A surface that sets charged groups beside exposed hydrocarbon asks two things of a binder: it must cover the nonpolar atoms, and it must compensate any polar group that it strips of water. The site considered here, on the UPF0102 protein Xfasm12_1748 from Xylella fastidiosa, poses both demands. Arginines and a glutamate lie close to leucines and aromatic rings, spread over helices, strands and short loops.

The target sequence is: MLNRRDCGAAVEVAARRHLERAGLRWLASNVCFRGGELDLVMYDVMSVVFVEVRYRQQESHGSAAQSVDRRKRRKLVMAAQLFLQRHPFLAQVPCRFDVVEGAGRPLQLHWIRDAFRLDDC

The binder is an antibody Fv, and its starting sequence is: VH: QVQLQQSGPRLVRPSQTLSLTCAISGDSVSRDHIQWSWIRQSPSRGLEWLGRTYYAAKWYNDYAVSVKSRITVNPDTSRNQFTLQLNSVTPEDTALYYCARTLESETELSPAFAYWGQGTLVTVSS VL: QSALTQPASVSGSPGQSITISCTGTSSDVKRSGNVSWYQQHPDKAPKVLLYEVSKRPSGVSSRFSGSKSGNTASLTISGLQAEDQADYHCSSPASIPTIVFGGGTKLTVL

Predicted starting complex, target first:
């Protein structure tokens, strides 16, 4: 039986693979800053994509973007801004926030593109 | 231990295709997120990154703008090697050609070439 | 013109410290935070000395150190030795996926 840490890591790997198969390029995982963490940072030819990866123990209906609360969004925006400061050549590239939610056995992934924007906070 | 062994012709005529091969031992060309590059060196331009191939859920190829219309870099998983093809060469393509592999890093944002082939001097001349 | 500018040559005496600079000149390189350094002896392939500005791979002497201030990265070689005589190249990512190299610096040990 997987513990919570192993389950979360498995979901993050599955999310990364799913996004790569769709053509996104991996830039970073689990990037930590004071007050925030970025689960995945990906690159689309047109955008830097910050991906929040979530696991739910049971499937539900509704948008994962609607379940990311305002406090979490502010933390993600702050972490994204710090990441871009560390990599200034990305500052000219648009960015967006996506959510990938995993649920169920076998694991099912739901990818919500453009769940919120930097200026939505 | 990772080793890169280059092979290919040293003289190519103008307008022909330059083809080089880099055989890999101690690693796999298909190893996840490991980037395999061609870099050349000439007195006039110094070191110049040409392009790469790597596997990350699918195969990716990236090429320098200066050669993008003429270059192909292909993996060969059955022989554990990768190749360079540079079409329509001119004397300005005369250079010492290297294959190289990056260090493992957490991102593409930190490329560092830790493993290099022995180099192949290719002269483009009639 | 290279997007990374290095002095063509530097020199020093054994035991001294020397510094080689690498300055980004284009907008996408000027703001890069990730510089790597290579040593190249005659007729040899380059050998990586530093990556991510200041990190040393296993097997590289602590005499080699790196720093960055603004758009300029610096390689410092302390306790200069005769075998340090070589060419030194810096490299930086630019607009993804582009990677650029400096023009190189010839170090002479007097």

Nothing here has been assayed, and all structures and effects on binding are a model's predictions. Residues are numbered sequentially along each chain, with those of the antibody marked heavy or light. Each mutant is compared with the parent sequence, meaning the best design up to that point.

In the starting complex, heavy Asp32 forms salt bridges with target Arg16 and Arg17, and heavy Asp62 forms one with target Arg25. Heavy Leu109 and light Ile96 lie against a nonpolar patch around target Phe89.

## Heavy A57G

Computationally, the binder carrying heavy A57G binds less favorably than the parent sequence. The methyl group of heavy Ala57, in CDR-H2, rests against Glu20 on a target helix. Glycine removes that group and allows the backbone more freedom, either of which could be costly, although the mutant cannot be placed reliably enough to tell. Alanine stays.

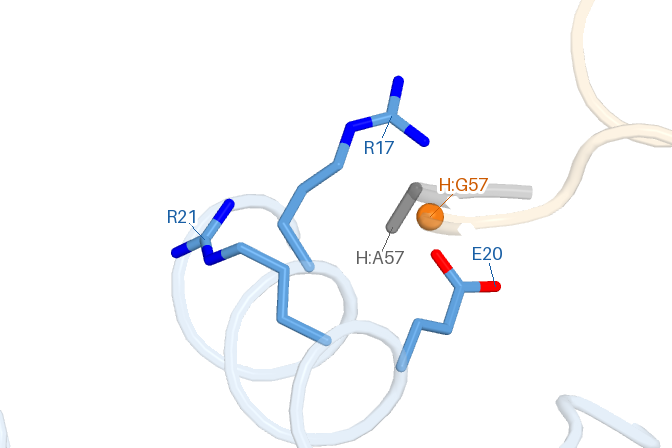
Heavy A57G is laid onto the parent's pose, with the old side chain in gray, the new residue in orange and target Arg17, Glu20 and Arg21 in blue. Each close-up shows one of several predicted models, with close polar atoms joined by dashes; the description keeps to bonds found in a majority of the models.

## Heavy H33Y

If the binder acquires heavy H33Y, the complex is predicted to be less stable. Heavy His33, in CDR-H1, hydrogen-bonds to target Glu20 while leaning on target Trp26. Tyrosine is also aromatic and a hydrogen-bond donor, but its longer reach may suit this spacing less well. No dependable structure of the mutant is available to check that idea, and histidine is retained.

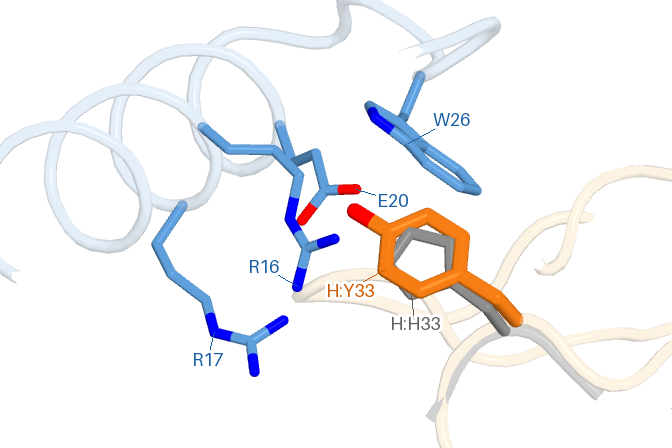
Heavy H33Y is laid onto the parent's pose beside target Arg16, Arg17, Glu20 and Trp26.

## Heavy E106N

For heavy E106N, the model expects binding to rise. Heavy Glu106, in CDR-H3, only grazes target Trp26, Leu27 and Ala28, and the asparagine makes no persistent contact, so direct interactions do not explain the gain. One possibility is that a neutral amide is cheaper to bring near this strand than an unpaired carboxylate, which holds its water tightly. The swap enters the parent sequence.

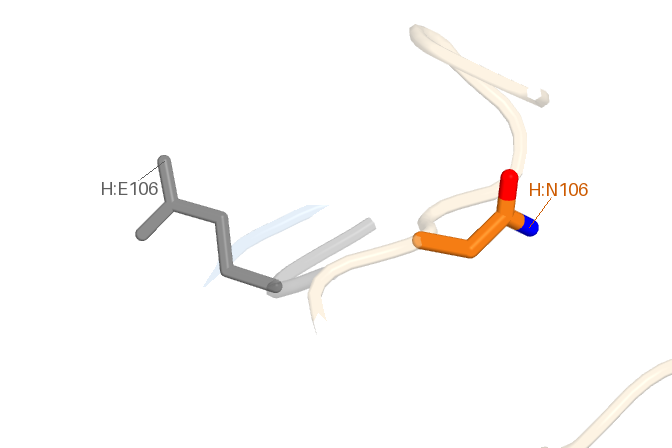
Heavy E106N is shown with the old binder laid onto the new pose and no target residue near enough to draw.

## Heavy H33Y with Asn106 present

The binder with heavy H33Y is predicted to fall far short of the updated parent sequence. Heavy His33 still engages target Glu20 and Trp26, and the tyrosine mutant again has no trustworthy placement. The change in CDR-H3 evidently does nothing to accommodate the larger ring in CDR-H1, and the swap is dropped.

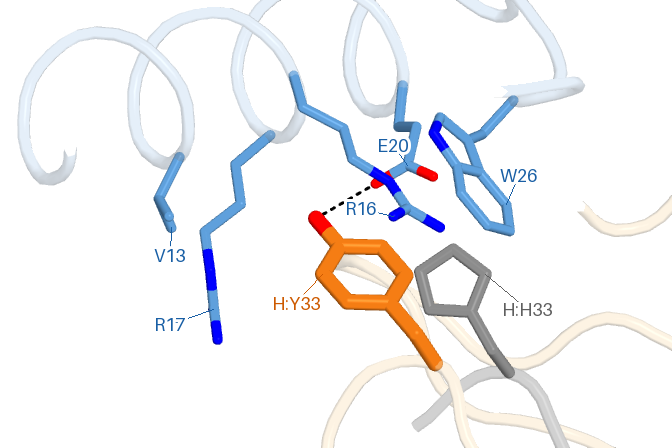
Heavy H33Y is shown among target Val13, Arg16, Arg17, Glu20 and Trp26.

## Heavy T107L

In the computed comparison, the heavy T107L mutant binds less well than the parent sequence. Heavy Thr107, in CDR-H3, makes only glancing contact with target Leu27 in this parent. Leucine offers more hydrocarbon to that neighbor but gives up a hydroxyl and changes the side chain's shape. With the mutant's pose uncertain, the cause of the loss remains open. Threonine is kept.

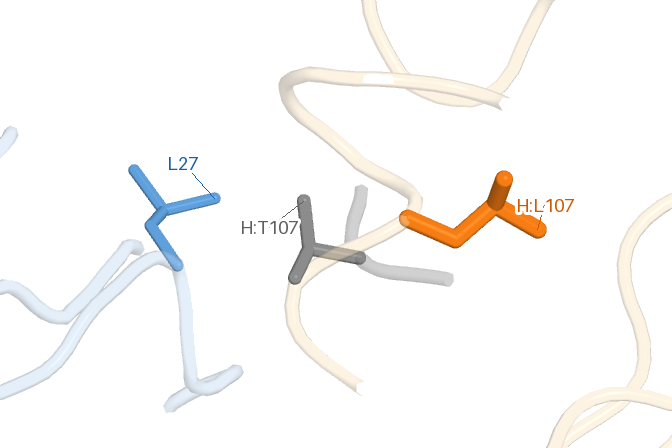
Heavy T107L is shown next to target Leu27.

## Heavy T107I

Should the binder acquire heavy T107I, the complex is expected to be much less stable. Isoleucine shares threonine's branch at the beta carbon, so branching alone does not appear sufficient beside target Leu27. The lost hydroxyl or the added bulk may be responsible, but the model settles on no reliable arrangement that would distinguish them. The parent sequence is unchanged.

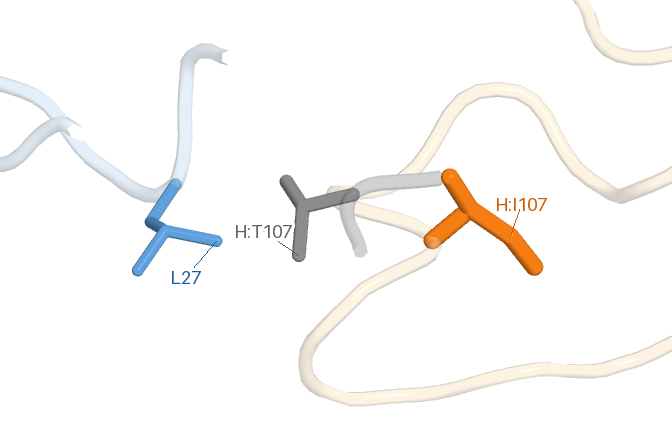
Heavy T107I is shown next to target Leu27.

## Light P97D

For light P97D, the model anticipates stronger binding. Light Pro97, in CDR-L3, just brushes target Arg25, as does the aspartate that replaces it. A negative charge near an arginine may help even without a salt bridge, and removing proline may relax the loop.

The clearer changes occur elsewhere. Heavy Asn106 gains hydrogen bonds to the backbone of target Ser29, and heavy Thr107 gains one to the backbone of target Leu27. Meanwhile, heavy Tyr60 loses its bonds to the backbone of target Glu20 and Leu24, and heavy Glu108 loses a salt bridge with target Arg25. The benefit may therefore come from a resettling of the interface. The swap is carried forward.

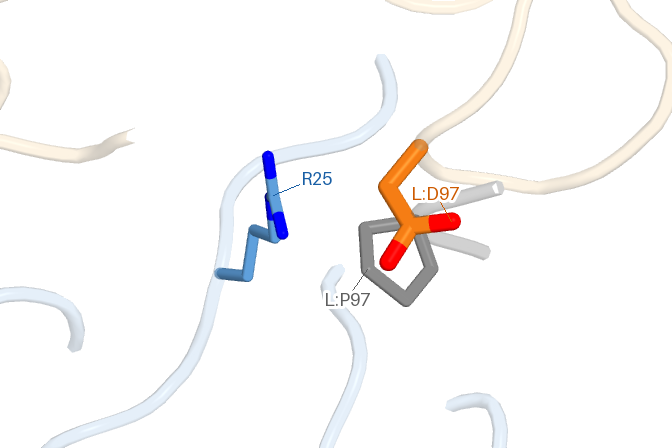
Light P97D is shown near target Arg25.

## Heavy E108I

The binder with heavy E108I is predicted to outbind the parent sequence. Heavy Glu108, in CDR-H3, lies against target Trp26 and shares a backbone hydrogen bond with target Leu27. Isoleucine instead packs against target Arg25 and Leu27, plausible partners because arginine has a hydrocarbon stem beneath its charged tip.

Neighboring heavy Thr107 now nestles against target Trp26 and Leu27, while heavy Asn106 releases target Ser29 and heavy Asp32 loses its bridge to target Arg17. Either the new packing or the removal of a charge could outweigh those losses. Isoleucine joins the parent sequence.

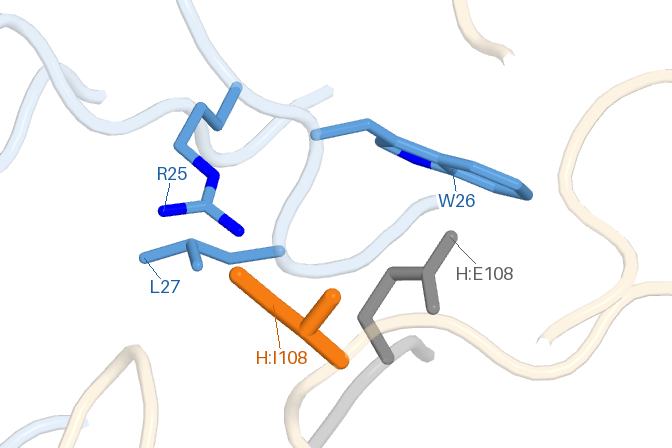
Heavy E108I is shown with target Arg25, Trp26 and Leu27.

## Heavy A57V

Computationally, the heavy A57V mutant binds comparably to the parent sequence. Heavy Ala57 by now touches both Glu20 and Arg21 of the target, and valine meets the same pair. Taken with the glycine result in the starting design, this suggests that a methyl group is enough and that a little more bulk is tolerated. Alanine remains.

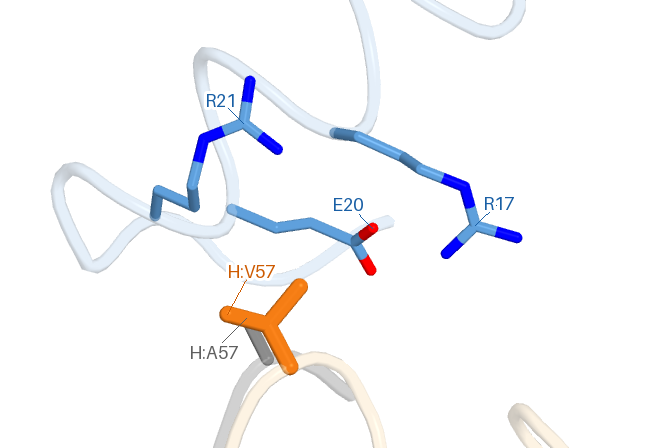
Heavy A57V is shown beside target Arg17, Glu20 and Arg21.

## Heavy T107L with Ile108 present

Assuming the binder now acquires heavy T107L, the modelled complex is about as stable as before. Leucine keeps threonine's contact with target Trp26 but gives up both the packing and the backbone hydrogen bond at target Leu27. In possible compensation, heavy Asp32 regains its bridge to target Arg17 and light Ile96 meets target Phe89.

The same swap is unfavorable in the parent lacking light P97D + heavy E108I, so its cost appears to depend on the surroundings. With no advantage, it is not adopted.

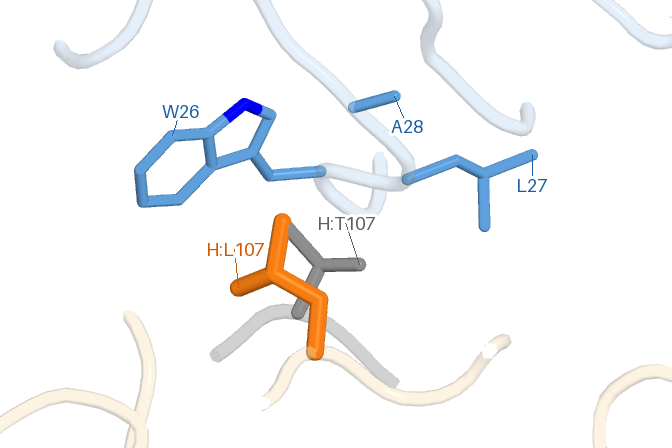
Heavy T107L is shown with target Trp26, Leu27 and Ala28.

## Heavy H33Y with Ile108 present

For heavy H33Y in this background, the model expects binding to fall steeply. Tyrosine preserves histidine's hydrogen bond to target Glu20 and its contact with target Trp26, and even adds packing on the former and a bond to the backbone of the latter. Elsewhere, heavy Ala57 parts from target Arg21.

These contacts do not readily explain so large a penalty. The bigger ring may fit only with strain, which would agree with its poor showing in every background tested. Histidine stays.

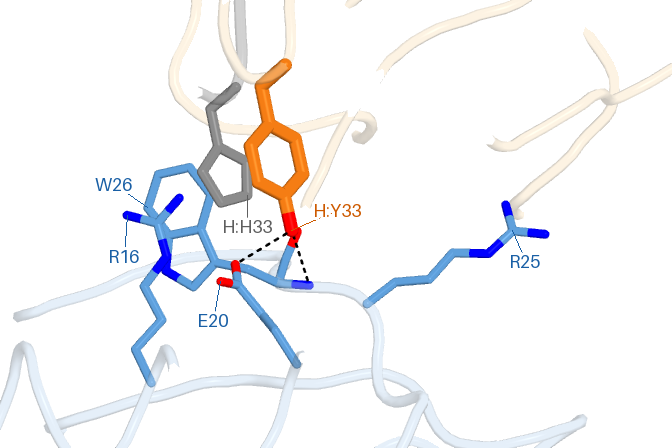
Heavy H33Y is shown among target Arg16, Glu20, Arg25 and Trp26.

## Light S95I

The binder with light S95I is computed to underperform the parent sequence by a wide margin. At this CDR-L3 position, serine and isoleucine alike only skim target Phe89. However, light Pro93 loses its contact with that ring, and heavy Leu109 separates from target Phe83. The bulky side chain probably disturbs how its neighbors cover the aromatic patch, and serine is retained.

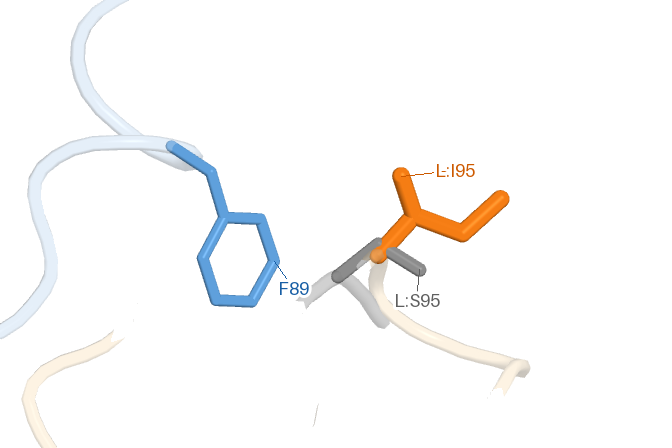
Light S95I is shown next to target Phe89.

## Heavy Y60D

By computation, the heavy Y60D mutant binds about as well as the parent sequence. Heavy Tyr60, in CDR-H2, lies against target Arg25, whereas aspartate gives up that contact and sits near the like charge of target Glu20. Heavy Ala57 also leaves target Arg21, and heavy Thr107 shifts its packing from target Trp26 and Leu27 to Ala28. Renewed hydrogen bonds between heavy Asn106 and the backbone of target Ser29 may offset the apparent costs. Tyrosine is kept.

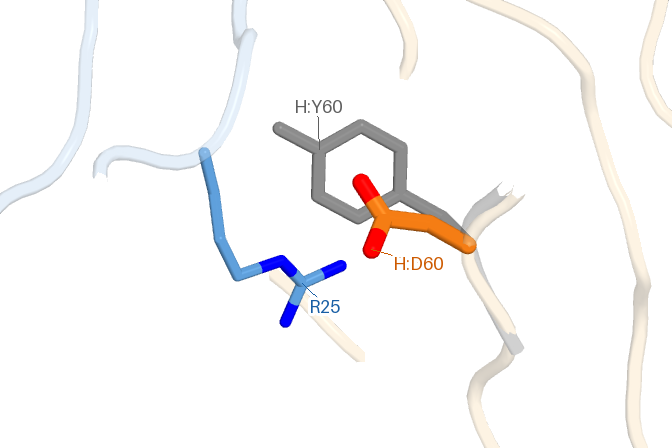
Heavy Y60D is shown near target Arg25, with the old binder laid onto the new pose.

## Heavy I108A

If the binder takes on heavy I108A, the predicted stability of the complex is essentially unchanged. Alanine trades isoleucine's packing on target Arg25 and Leu27 for contact with target Trp26 and a backbone hydrogen bond to target Leu27. Heavy Asn106 bonds to target Ser29 again and heavy His33 touches target Arg16, while heavy Thr107 and light Ile96 lose some packing.

Alanine thus makes the same contacts as the original glutamate yet fares like isoleucine. This suggests that the benefit of heavy E108I owes more to shedding the carboxylate than to gaining a large nonpolar group. The parent sequence keeps isoleucine.

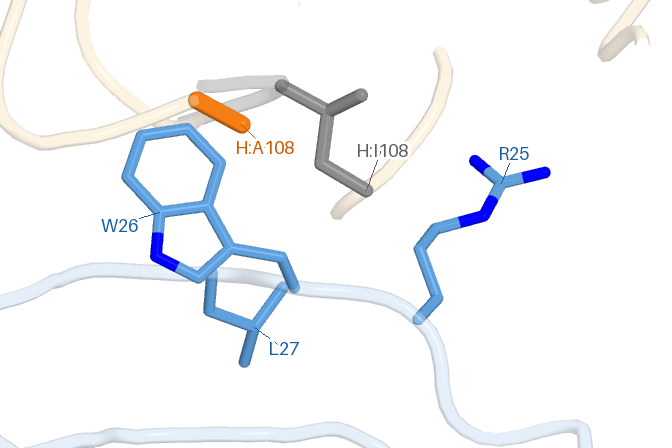
Heavy I108A is shown with target Arg25, Trp26 and Leu27.

## Heavy S105G

For heavy S105G, the model expects binding to hold. Neither serine nor glycine at this CDR-H3 position has a lasting contact with the target, which fits the indifference. Light Ser32 gains a hydrogen bond to target His87 and light Ile96 reaches target Phe89, without a clear net benefit. The swap is not carried forward.

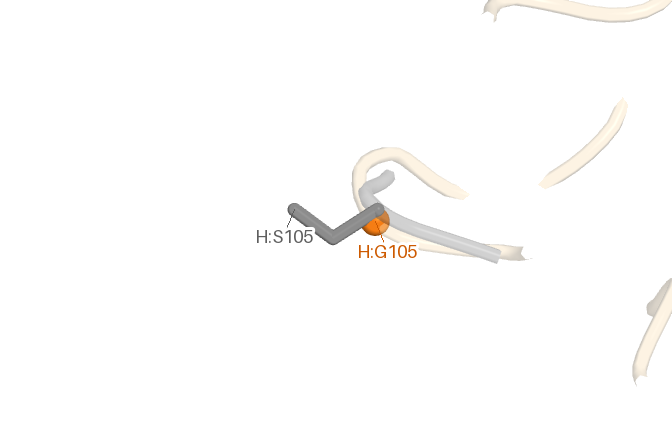
Heavy S105G is shown with no target residue near enough to draw.

## What the site favors

The best design of the series carries heavy E106N + heavy E108I + light P97D: VH: QVQLQQSGPRLVRPSQTLSLTCAISGDSVSRDHIQWSWIRQSPSRGLEWLGRTYYAAKWYNDYAVSVKSRITVNPDTSRNQFTLQLNSVTPEDTALYYCARTLESNTILSPAFAYWGQGTLVTVSS VL: QSALTQPASVSGSPGQSITISCTGTSSDVKRSGNVSWYQQHPDKAPKVLLYEVSKRPSGVSSRFSGSKSGNTASLTISGLQAEDQADYHCSSPASIDTIVFGGGTKLTVL

It is predicted to bind far better than the starting design, although confidence in its modelled interface is only moderate.

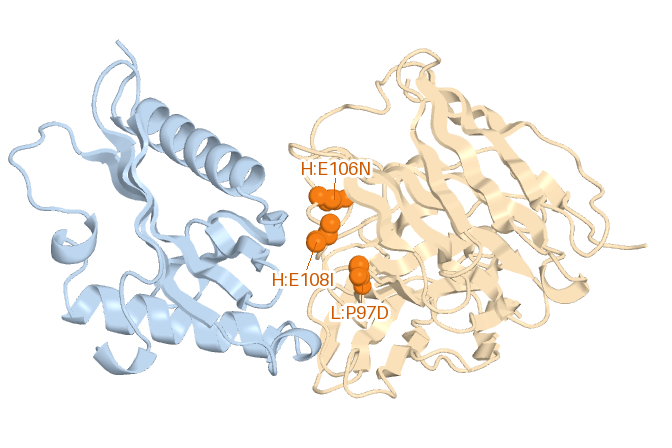
The whole final complex is shown with the target in pale blue, the binder in pale orange and the side chains that differ from the start as orange spheres.

The predictions favor a binder that pairs the target's charges and covers its nonpolar patch. Heavy Asp32 and Asp62 supply carboxylates for target Arg16 and Arg25. Heavy Leu109, light Ile96 and light Pro93 together lay hydrocarbon over target Leu27, Tyr43, Phe83, His87, Phe89 and Leu90. These roles rest on modelled contacts alone, since none of these binder positions is varied.

Among the positions tested, the model prefers histidine at heavy 33, against target Glu20 and Trp26, and a small nonpolar side chain at heavy 57. Along the target strand it favors uncharged residues: asparagine at heavy 106, isoleucine or alanine at heavy 108, and threonine at heavy 107, where leucine is tolerated only in the later background. Aspartate is preferred to proline at light 97, near target Arg25, while heavy 60 and 105 accept the swaps tried.

The predictions argue against glutamate at heavy 106 or 108, glycine at heavy 57 and, most strongly, tyrosine at heavy 33 or isoleucine at heavy 107 or light 95. On this surface, a larger side chain near a nonpolar partner is no assurance of tighter predicted binding.